Engineer: An arginine stands on a helix of our target, close to an aspartate and a patch of hydrophobic side chains. The target is 4,4'-diaponeurosporenoate glycosyltransferase from Microbacteriaceae, and the binder is a nanobody.

Target sequence: MSDSAQIELVGVVMPVRNEAALLPRALDALAESMAQARESTGVELRLLVVDDASSDGSADIAAARAGVELLRSSARSVGAARALGAAALLDGRAPERVWIASTDGDSAVPANWVLTHLRFAAAGAEALRGSIRPDPADLTLEQLDLWGRLNPPSESHPHIHGCNLGVRGDRYLQAGGFGGEEADEDVRLVIRLTAIGARVLSTDSAPVLTSARTHGRTPDGFARYVRTALEGA

Starting nanobody: QVQLVESGGGLVQAGGSLRLSCAASGFTYPPYIMYWYRQAPGKEREWVAAIASINGITEYADSVKGRFTISRDNAKNTVYLQMNSLKPEDTAVYYCYVQSRGDYWGQGTQVTVSA

Predicted starting complex, target first:
């Protein structure tokens, strides 16, 4: 018998640093996904945007949106920003009833994103690794072709992306949560989740569109993947 | 037809070293993370180390930090575990693990550390 409780809250955590250009698209996509989930379930939904020392209009954009809870961080660390959002989400909650869904301010989730996370949680997932699609405007044709060859669609894909990651709150805490790393906090969390025996599943059912610019906002995230995997080919 | 084949186990004195290998074959996509686990007699299987293939990130269980080093050779689809300063409590069957289209475990290789 599974010991998982029914999820009562999905909290979306979005770290943001200097994403004024892409944040409106990210927030529009989330609003649609959350509306779809709200129509189909009775689960409480929260969206926590963590502004991590932006110097552009990012915080103002987030603050102006209905339904956004804005948090401030000065850490200049995507891992610390995700951890702050997760901690705020879990405060006062039974963590086994909370699903933490991570995305980024330069990413557009599909309309079925929140529902997909809930579907996998109901099926026994304690964490979910989603897939991405790079924005084709950010890549050359050669880079798009190489990306497609390295990332064929698959429900059982092996990749880990912080812009498409979900975790049940109790397992998040047991694994030690997001660290204060400047990069690779997502990979490290998934390694620790696997190490403690959490049920980590994968899906390609809700791919997130993300920026693939060579000079990304986080030096070690998807932009580094582009530099090392796609450009070095 | 995924296969993981461990090798390199054996009997060694405390303070000694061994190098384990795990050769992976049959994967459609290169494994993103490869893991080492171990299981001592009468104990549950426990995680030891992991390495991510693209960015080279490594993680270690606290009990082996500073003594064990995980590495990879992507051309051979092989992961290594260099085990130094071995202790009797490191005695276990060591398993390679990959999550891809499923959970794939090797057969294991026995490491025995004598006092």
């Amino acid at each position: 018998m599974s010991d998982s409780a029914q999820i009562e809250l999905v909290g979306v955590v979005m770290p943001v640093r200097n994403e004024a250009a892409l944040l409106p698209r990210a927030l529009d996509a989330l609003a649609e996904s959350m509306a779809q989930a709200r129509e189909s379930t009775g689960v409480e939904l929260r969206l926590l945007v963590v502004d991590d020392a932006s110097s552009d209009g990012s915080a103002d954009i987030a603050a102006a949106r209905a339904g956004v809870e804005l948090l401030r961080s000065s850490a200049r660390s995507v891992g610390a920003a995700r951890a702050l959002g997760a901690a705020a989400l879990l405060d006062g909650r039974a963590p086994e009833r909370v699903w933490i869904a991570s995305t980024d301010g330069d990413s557009a989730v599909p309309a079925n994103w929140v529902l997909t996370h809930l579907r996998f949680a109901a099926a026994g997932a304690e964490a979910l690794r989603g897939s991405i699609r790079p924005d084709p405007a950010d890549l050359t044709l050669e880079q798009l072709d190489l990306w497609g060859r390295l990332n064929p669609p698959s429900e059982s894909h092996p990749h880990i992306h912080g812009c498409n990651l979900g975790v049940r709150g109790d397992r998040y805490l047991q694994a030690g949560g997001f660290g204060g790393e400047e990069a690779d906090e997502d990979v490290r969390l998934v390694i620790r989740l696997t190490a403690i025996g959490a049920r980590v599943l994968s899906t390609d059912s809700a791919p997130v569109l993300t920026s693939a610019r060579t000079h990304g906002r986080t030096p070690d995230g998807f932009a580094r993947y582009v530099r090392t995997a796609l450009e070095g080919a | 037809q995924v296969q993981l084949v461990e090798s390199g186990g054996g009997l060694v004195q405390a303070g000694g070293s061994l190098r384990l290998s795990c050769a992976a074959s049959g994967f459609t996509y290169p494994p993103y993370i490869m893991y080492w686990y171990r299981q001592a007699p009468g104990k549950e299987r426990e995680w030891v180390a992991a390495i991510a293939s693209i960015n080279g990130i490594t993680e270690y269980a606290d009990s082996v930090k500073g003594r064990f080093t995980i590495s990879r050779d992507n051309a051979k689809n092989t992961v290594y575990l260099q085990m130094n300063s071995l202790k009797p409590e490191d005695t276990a069957v060591y398993y390679c693990y990959v999550q891809s289209r499923g959970d794939y475990w090797g057969q294991g290789t026995q490491v025995t550390v004598s006092a």

Analyst: That arginine is the target's Arg188. Numbering is sequential along each chain, with no antibody scheme, so every residue above 115 is the target's, and all the lower ones we discuss are the binder's. The structures and the changes in binding are predicted, not measured.

Engineer: Take I54L with I57L, in CDR2. Ile54 rests on the target's Tyr225, and Ile57 on Asp184, Val187 and Arg188. Is this design affinity-enhancing, affinity-reducing or neutral?

Analyst: Neutral, by prediction, so the starting design stays. Leu54 makes a backbone hydrogen bond to Arg224, Leu57 keeps only Arg188, and Tyr29 picks up Leu150. The gains and losses may cancel.

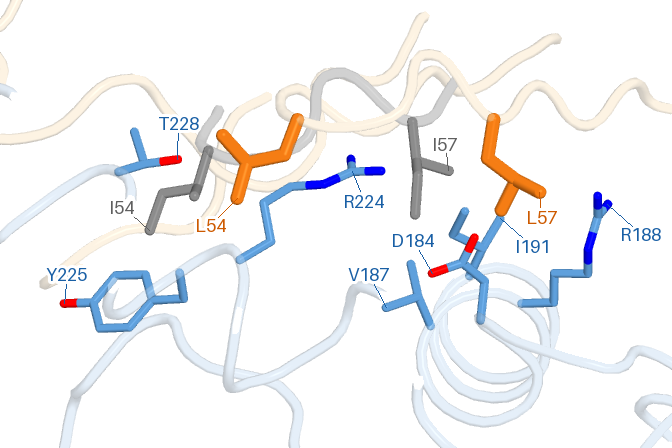
I54L and I57L near the target's Asp184, Arg188, Arg224 and Tyr225, with old side chains gray, new ones orange and target residues blue. Dashes in these pictures mark polar contacts in a single prediction; some don't hold up in repeat predictions, and the text doesn't count them.

Engineer: Ala50 in CDR2 touches the target's Ile191, and Arg101 in CDR3 touches Ser156. Should A50Y with R101H go into affinity maturation?

Analyst: No; the pair seems to undermine predicted binding severely. No reliable pose emerges. A tyrosine may not fit where alanine meets the helix, but the two substitutions cannot be separated.

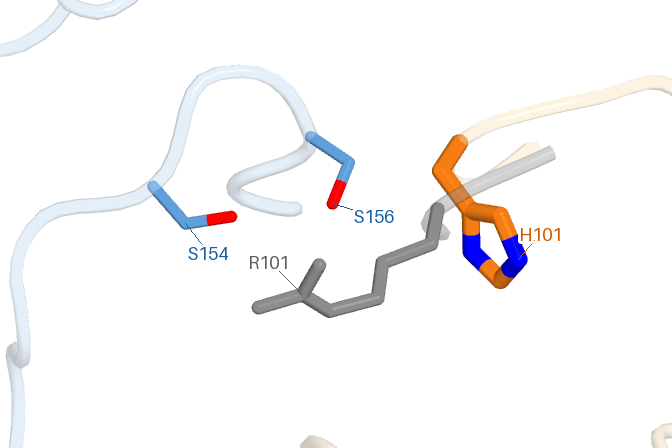
R101H beside the target's Ser154 and Ser156.

Engineer: Tyr35 in CDR1 lies against the target's Ile191 and hydrogen-bonds to Thr194. Glu59 in CDR2 touches Ile191 and forms a salt bridge with Arg188. Does Y35W with E59D give a poorer binder than the best design so far?

Analyst: Yes, a poorer one in the prediction, with its placement uncertain. Tryptophan may crowd the helix, or the shorter aspartate may struggle to reach Arg188.

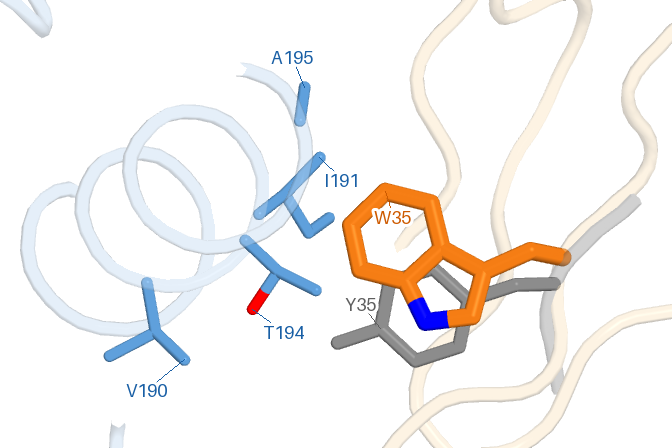
Y35W near the target's Ile191, Thr194 and Ala195.

Engineer: Ala52 in CDR2 grazes the target's Val187, and Arg101 lies on Ser156. What do A52G and R101M do to the strength of the complex?

Analyst: Nothing notable is predicted, and neither is kept. Gly52 has no lasting contact, while Met101 still meets Ser156, suggesting that this contact needs no positive charge.

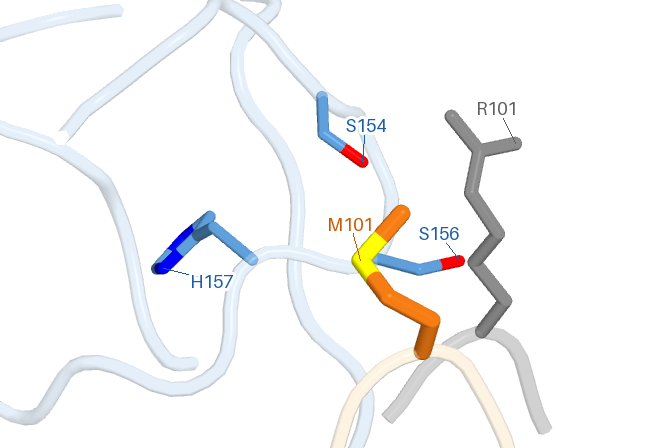
R101M beside the target's Ser154, Ser156 and His157.

Engineer: Ile57 covers the target's Asp184, Val187 and Arg188, and Glu59 pairs with that arginine. Is a design with I57L and E59R worse at binding?

Analyst: Yes, it is predicted to be far worse, and has no dependable pose. Since I57L was tolerated alongside I54L, suspicion falls on E59R, which would put a positive charge opposite Arg188.

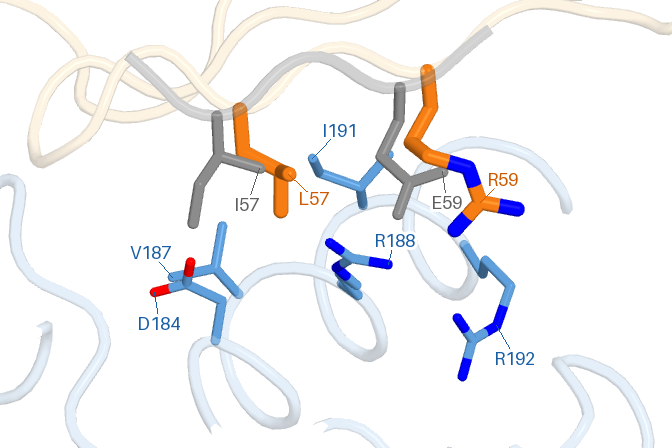
E59R and I57L near the target's Asp184, Arg188 and Arg192.

Engineer: I57Y replaces that same isoleucine over the target's Val187 and Arg188, while S100Q replaces a CDR3 serine that brushes Ser156. How would you classify the pair?

Analyst: As strongly affinity-reducing in the prediction. The binder's position is unresolved, so crowding by either larger side chain is only a guess.

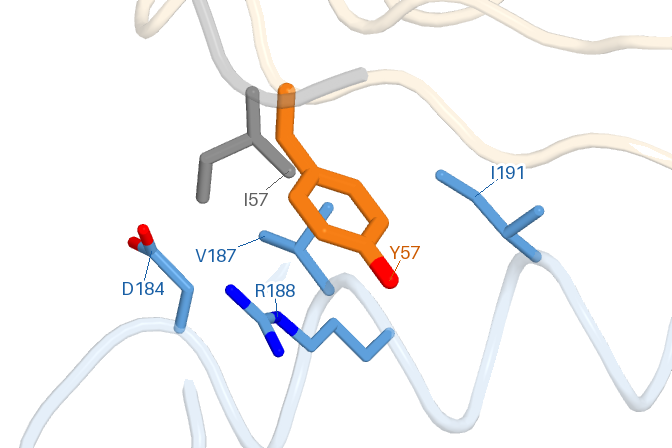
I57Y near the target's Asp184, Val187, Arg188 and Ile191.

Engineer: In CDR3, Gln99 hydrogen-bonds to the backbone of the target's Val200, and Ser100 skims Ser156. Should Q99Y with S100T go forward?

Analyst: No; they are expected to undermine binding badly, and no trustworthy pose remains. The ring might disrupt the backbone bond, or the branched threonine might reshape the loop.

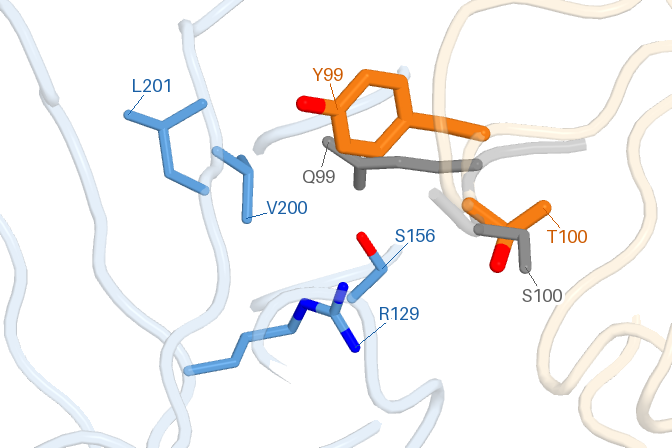
Q99Y and S100T near the target's Arg129, Ser156 and Val200.

Engineer: Pro30 in CDR1 just reaches the target's Pro158, and Asn55 in CDR2 hydrogen-bonds to Asp184. Does P30R with N55R make a poorer binder?

Analyst: No, a far better one by prediction, and this becomes the best design so far. Arg55 forms a salt bridge with Asp184, and Arg30 lightly touches Glu231. Matching these acidic residues could help, as could freeing CDR1 from proline, but neither substitution can take the credit alone.

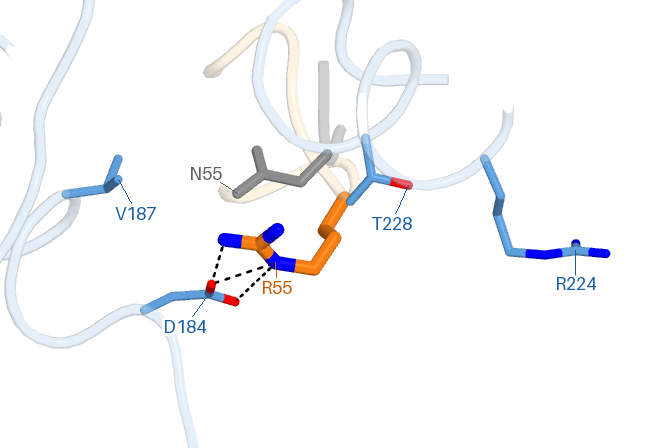
N55R near the target's Asp184, Val187 and Arg224.

Engineer: In that design, Tyr32 of CDR1 lies along the target's Pro158, His159 and Ile160, and Ile57 still spans Asp184, Val187 and Arg188. What do Y32L and I57L do to the complex?

Analyst: They weaken it in the model and are dropped. Leu32 keeps only Ile160, and Leu57 loses Arg188. Leucine probably covers the target loop less well than a broad ring, though I57L may contribute.

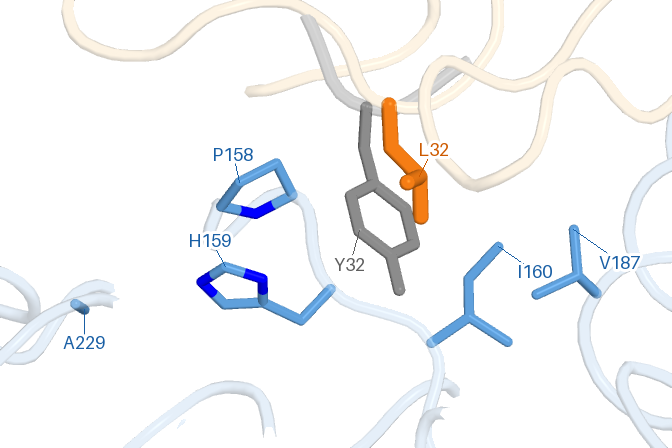
Y32L beside the target's Pro158, His159 and Ile160.

Engineer: Arg55 pairs with the target's Asp184, while Arg101 now only grazes Ser156. Is R55G with R101G worse at binding than the best design so far?

Analyst: No, it is computed to be equivalent, so both arginines stay. Gly55 loses the salt bridge and merely brushes Arg224, and Gly101 still grazes Ser156. Tyr35 regains Ile191, and the framework's Tyr37 bonds to the backbone of Thr194. Either these compensate, or the salt bridge matters less than it appears to.

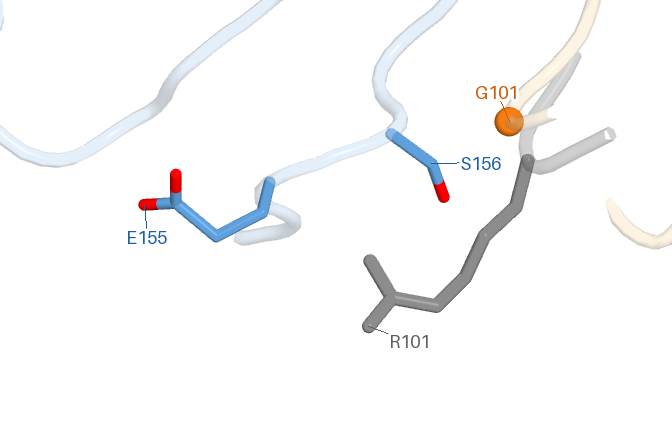
R101G beside the target's Glu155 and Ser156.

Engineer: In CDR1, Tyr29 leans on the target's Pro152, and Tyr35 on Thr194. Classify Y29A with Y35F.

Analyst: Neutral for predicted affinity, and not carried forward. Ala29 has no stable contact, while Phe35 sits against Ile191 and Thr194. Neither the ring at 29 nor the hydroxyl at 35 seems essential.

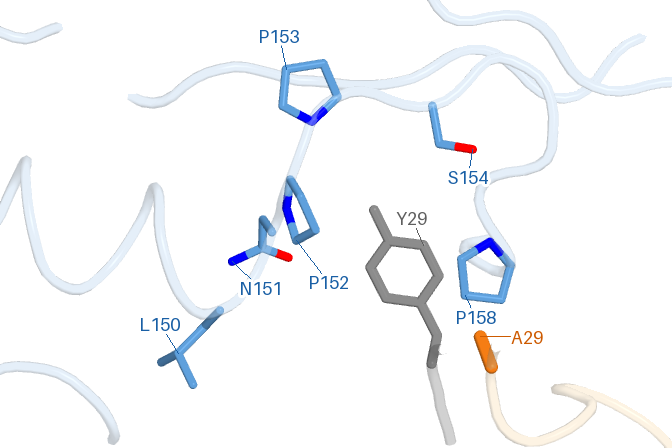
Y29A near the target's Leu150, Pro152 and Ser154.

Engineer: Tyr35 rests on the target's Thr194, and Gln99 now hardly reaches Val200. Should Y35I with Q99K go into affinity maturation?

Analyst: Yes; they seem to boost predicted binding greatly, and both are kept. The binder shifts, with Ile35 against Thr194 and Ala195 and Lys99 only skimming Val200. Tyr32 leaves Ile160 and hydrogen-bonds to Arg129, Tyr37 bonds to the backbone of Ala195, and Ala50 loses Ile191. A smaller, branched side chain at 35 may let the helix settle differently, although the lysine could share the effect.

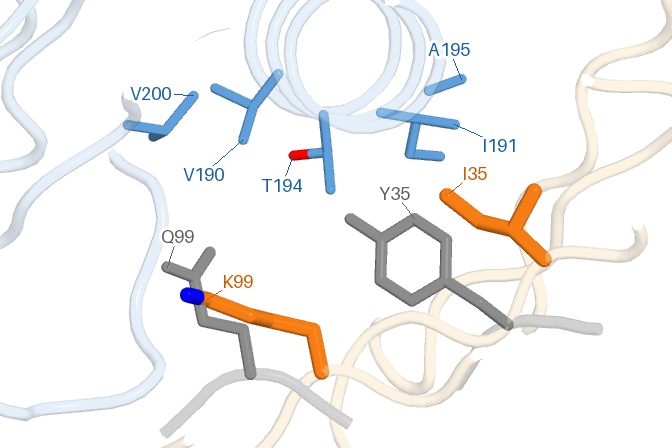
Y35I and Q99K near the target's Thr194, Ala195 and Val200.

Engineer: Now Ile35 meets the target's Thr194 and Ala195, and Arg55 pairs with Asp184. Does I35Y with R55G give a poorer binder than the best design so far?

Analyst: Yes, a far poorer one by prediction. Tyr35 touches Ile191 and hydrogen-bonds to Thr194, and Gly55 makes no steady contact. The pose shifts, returning Tyr32 to Ile160 and breaking the bonds to Arg129 and Ala195. R55G was tolerated with R101G, so the tyrosine is the likelier cause, though Arg55 may matter more in the newer pose.

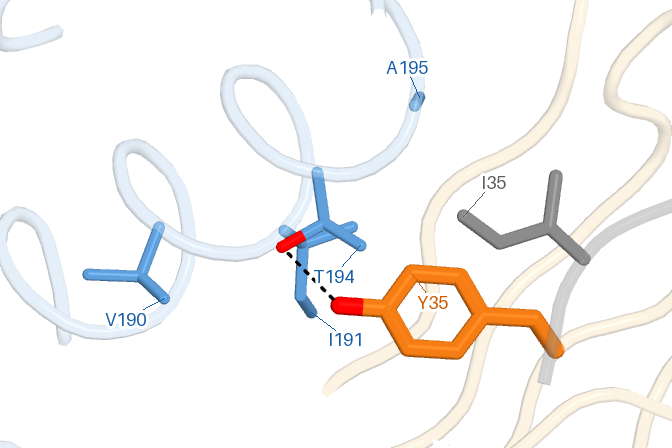
I35Y near the target's Ile191, Thr194 and Ala195.

Engineer: In the best design so far, Tyr29 has no steady partner, while Ile33, also in CDR1, presses on the target's Val190, Ile191 and Thr194. What do Y29E and I33A do to the complex?

Analyst: They strengthen it in the model, and both are carried forward. Glu29 only grazes Ser156, and Ala33 only grazes Ile191. However, Arg30 now rests on Pro158, and Tyr32 trades its hydrogen bond with Arg129 for one with Thr194. Ala52 loses Ile191, and Ile54 loses Ile160. Trimming position 33 may give Tyr32 room at the helix, but an effect of Glu29 cannot be excluded.

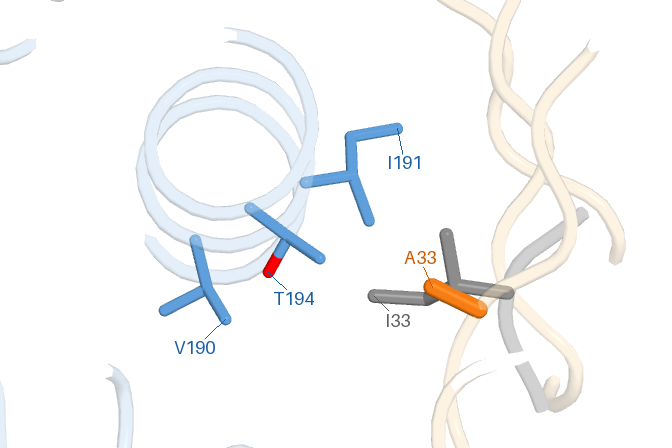
I33A beside the target's Val190, Ile191 and Thr194.

Engineer: Ile57 still covers the target's Asp184, Val187 and Arg188, and Tyr97 in CDR3 brushes Thr194. Is I57L with Y97G worse at binding?

Analyst: Yes, it is predicted to be far worse. Leu57 keeps the same partners, and Gly97 has no lasting contact. Ala52 gains Ile191, but Ala50 loses it, Arg30 loses Pro158, and Ile54 loses His159. Contacts at the substituted positions hardly explain so large a drop; perhaps Tyr97 supports the nanobody's own binding surface.

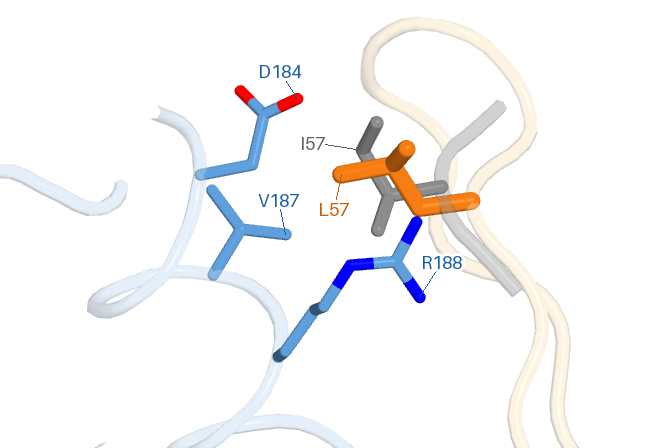
I57L beside the target's Asp184, Val187 and Arg188.

Engineer: With Glu29 and Ala33 in place, Ile35 still lies on the target's Thr194 and Ala195, and Arg55 pairs with Asp184. How would you classify I35Y with R55G here?

Analyst: As affinity-reducing by prediction, so neither is kept. Tyr35 hydrogen-bonds to Thr194 and the backbone of Ile191, and Glu29 to Ser154. Yet Gly55 has no stable partner, Tyr32 leaves Thr194 for Ile160, and Tyr37 loses Ala195. The new hydrogen bonds apparently do not repay the altered packing and the missing salt bridge.

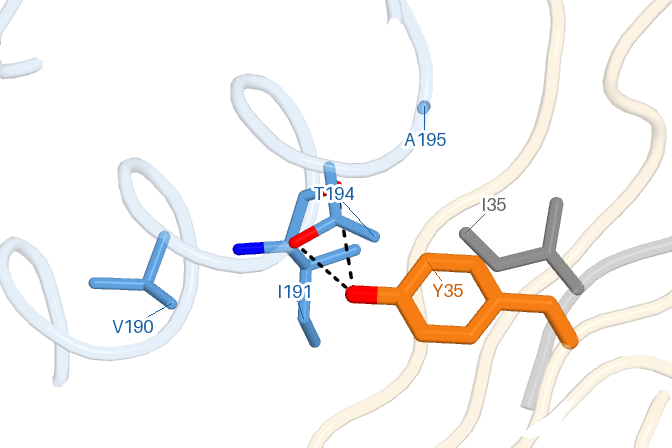
I35Y beside the target's Val190, Ile191, Thr194 and Ala195.

Engineer: Which design is best overall?

Analyst: The one carrying Y29E, P30R, I33A, Y35I, N55R and Q99K. It is predicted to bind far better than the start, and its interface is modelled with confidence.

Final sequence: QVQLVESGGGLVQAGGSLRLSCAASGFTERPYAMIWYRQAPGKEREWVAAIASIRGITEYADSVKGRFTISRDNAKNTVYLQMNSLKPEDTAVYYCYVKSRGDYWGQGTQVTVSA

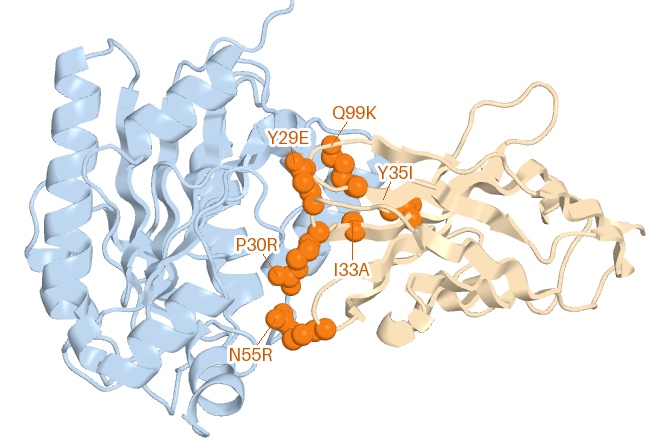
The whole final complex, with the target pale blue, the binder pale orange and side chains that differ from the start as orange spheres.

Engineer: What does this target want from a binder?

Analyst: The predictions favor compact hydrophobic side chains against the target helix at Ile191, Thr194 and Ala195: isoleucine at binder position 35, and alanine at 33 and 50. Aromatic residues surround them, with Tyr32 spanning Pro158 and Thr194, and the framework's Tyr37 and Trp47 on Ala195.

At the charged end of the site, they favor Glu59, which pairs with the target's Arg188 and Arg192, and Ile57 across Asp184, Val187 and Arg188. Arg55 complements Asp184, though it may be dispensable. Arg30 and Lys99 arrive in favorable pairs and finish against Pro158 and Thr194, respectively. Positions 29 and 101 appear more forgiving.

The predictions argue against a positive charge at 59, large rings at 35, 50, 57 or 99, and removing the tyrosines at 32 or 97. Because every design changes two residues together, each of these preferences remains an inference.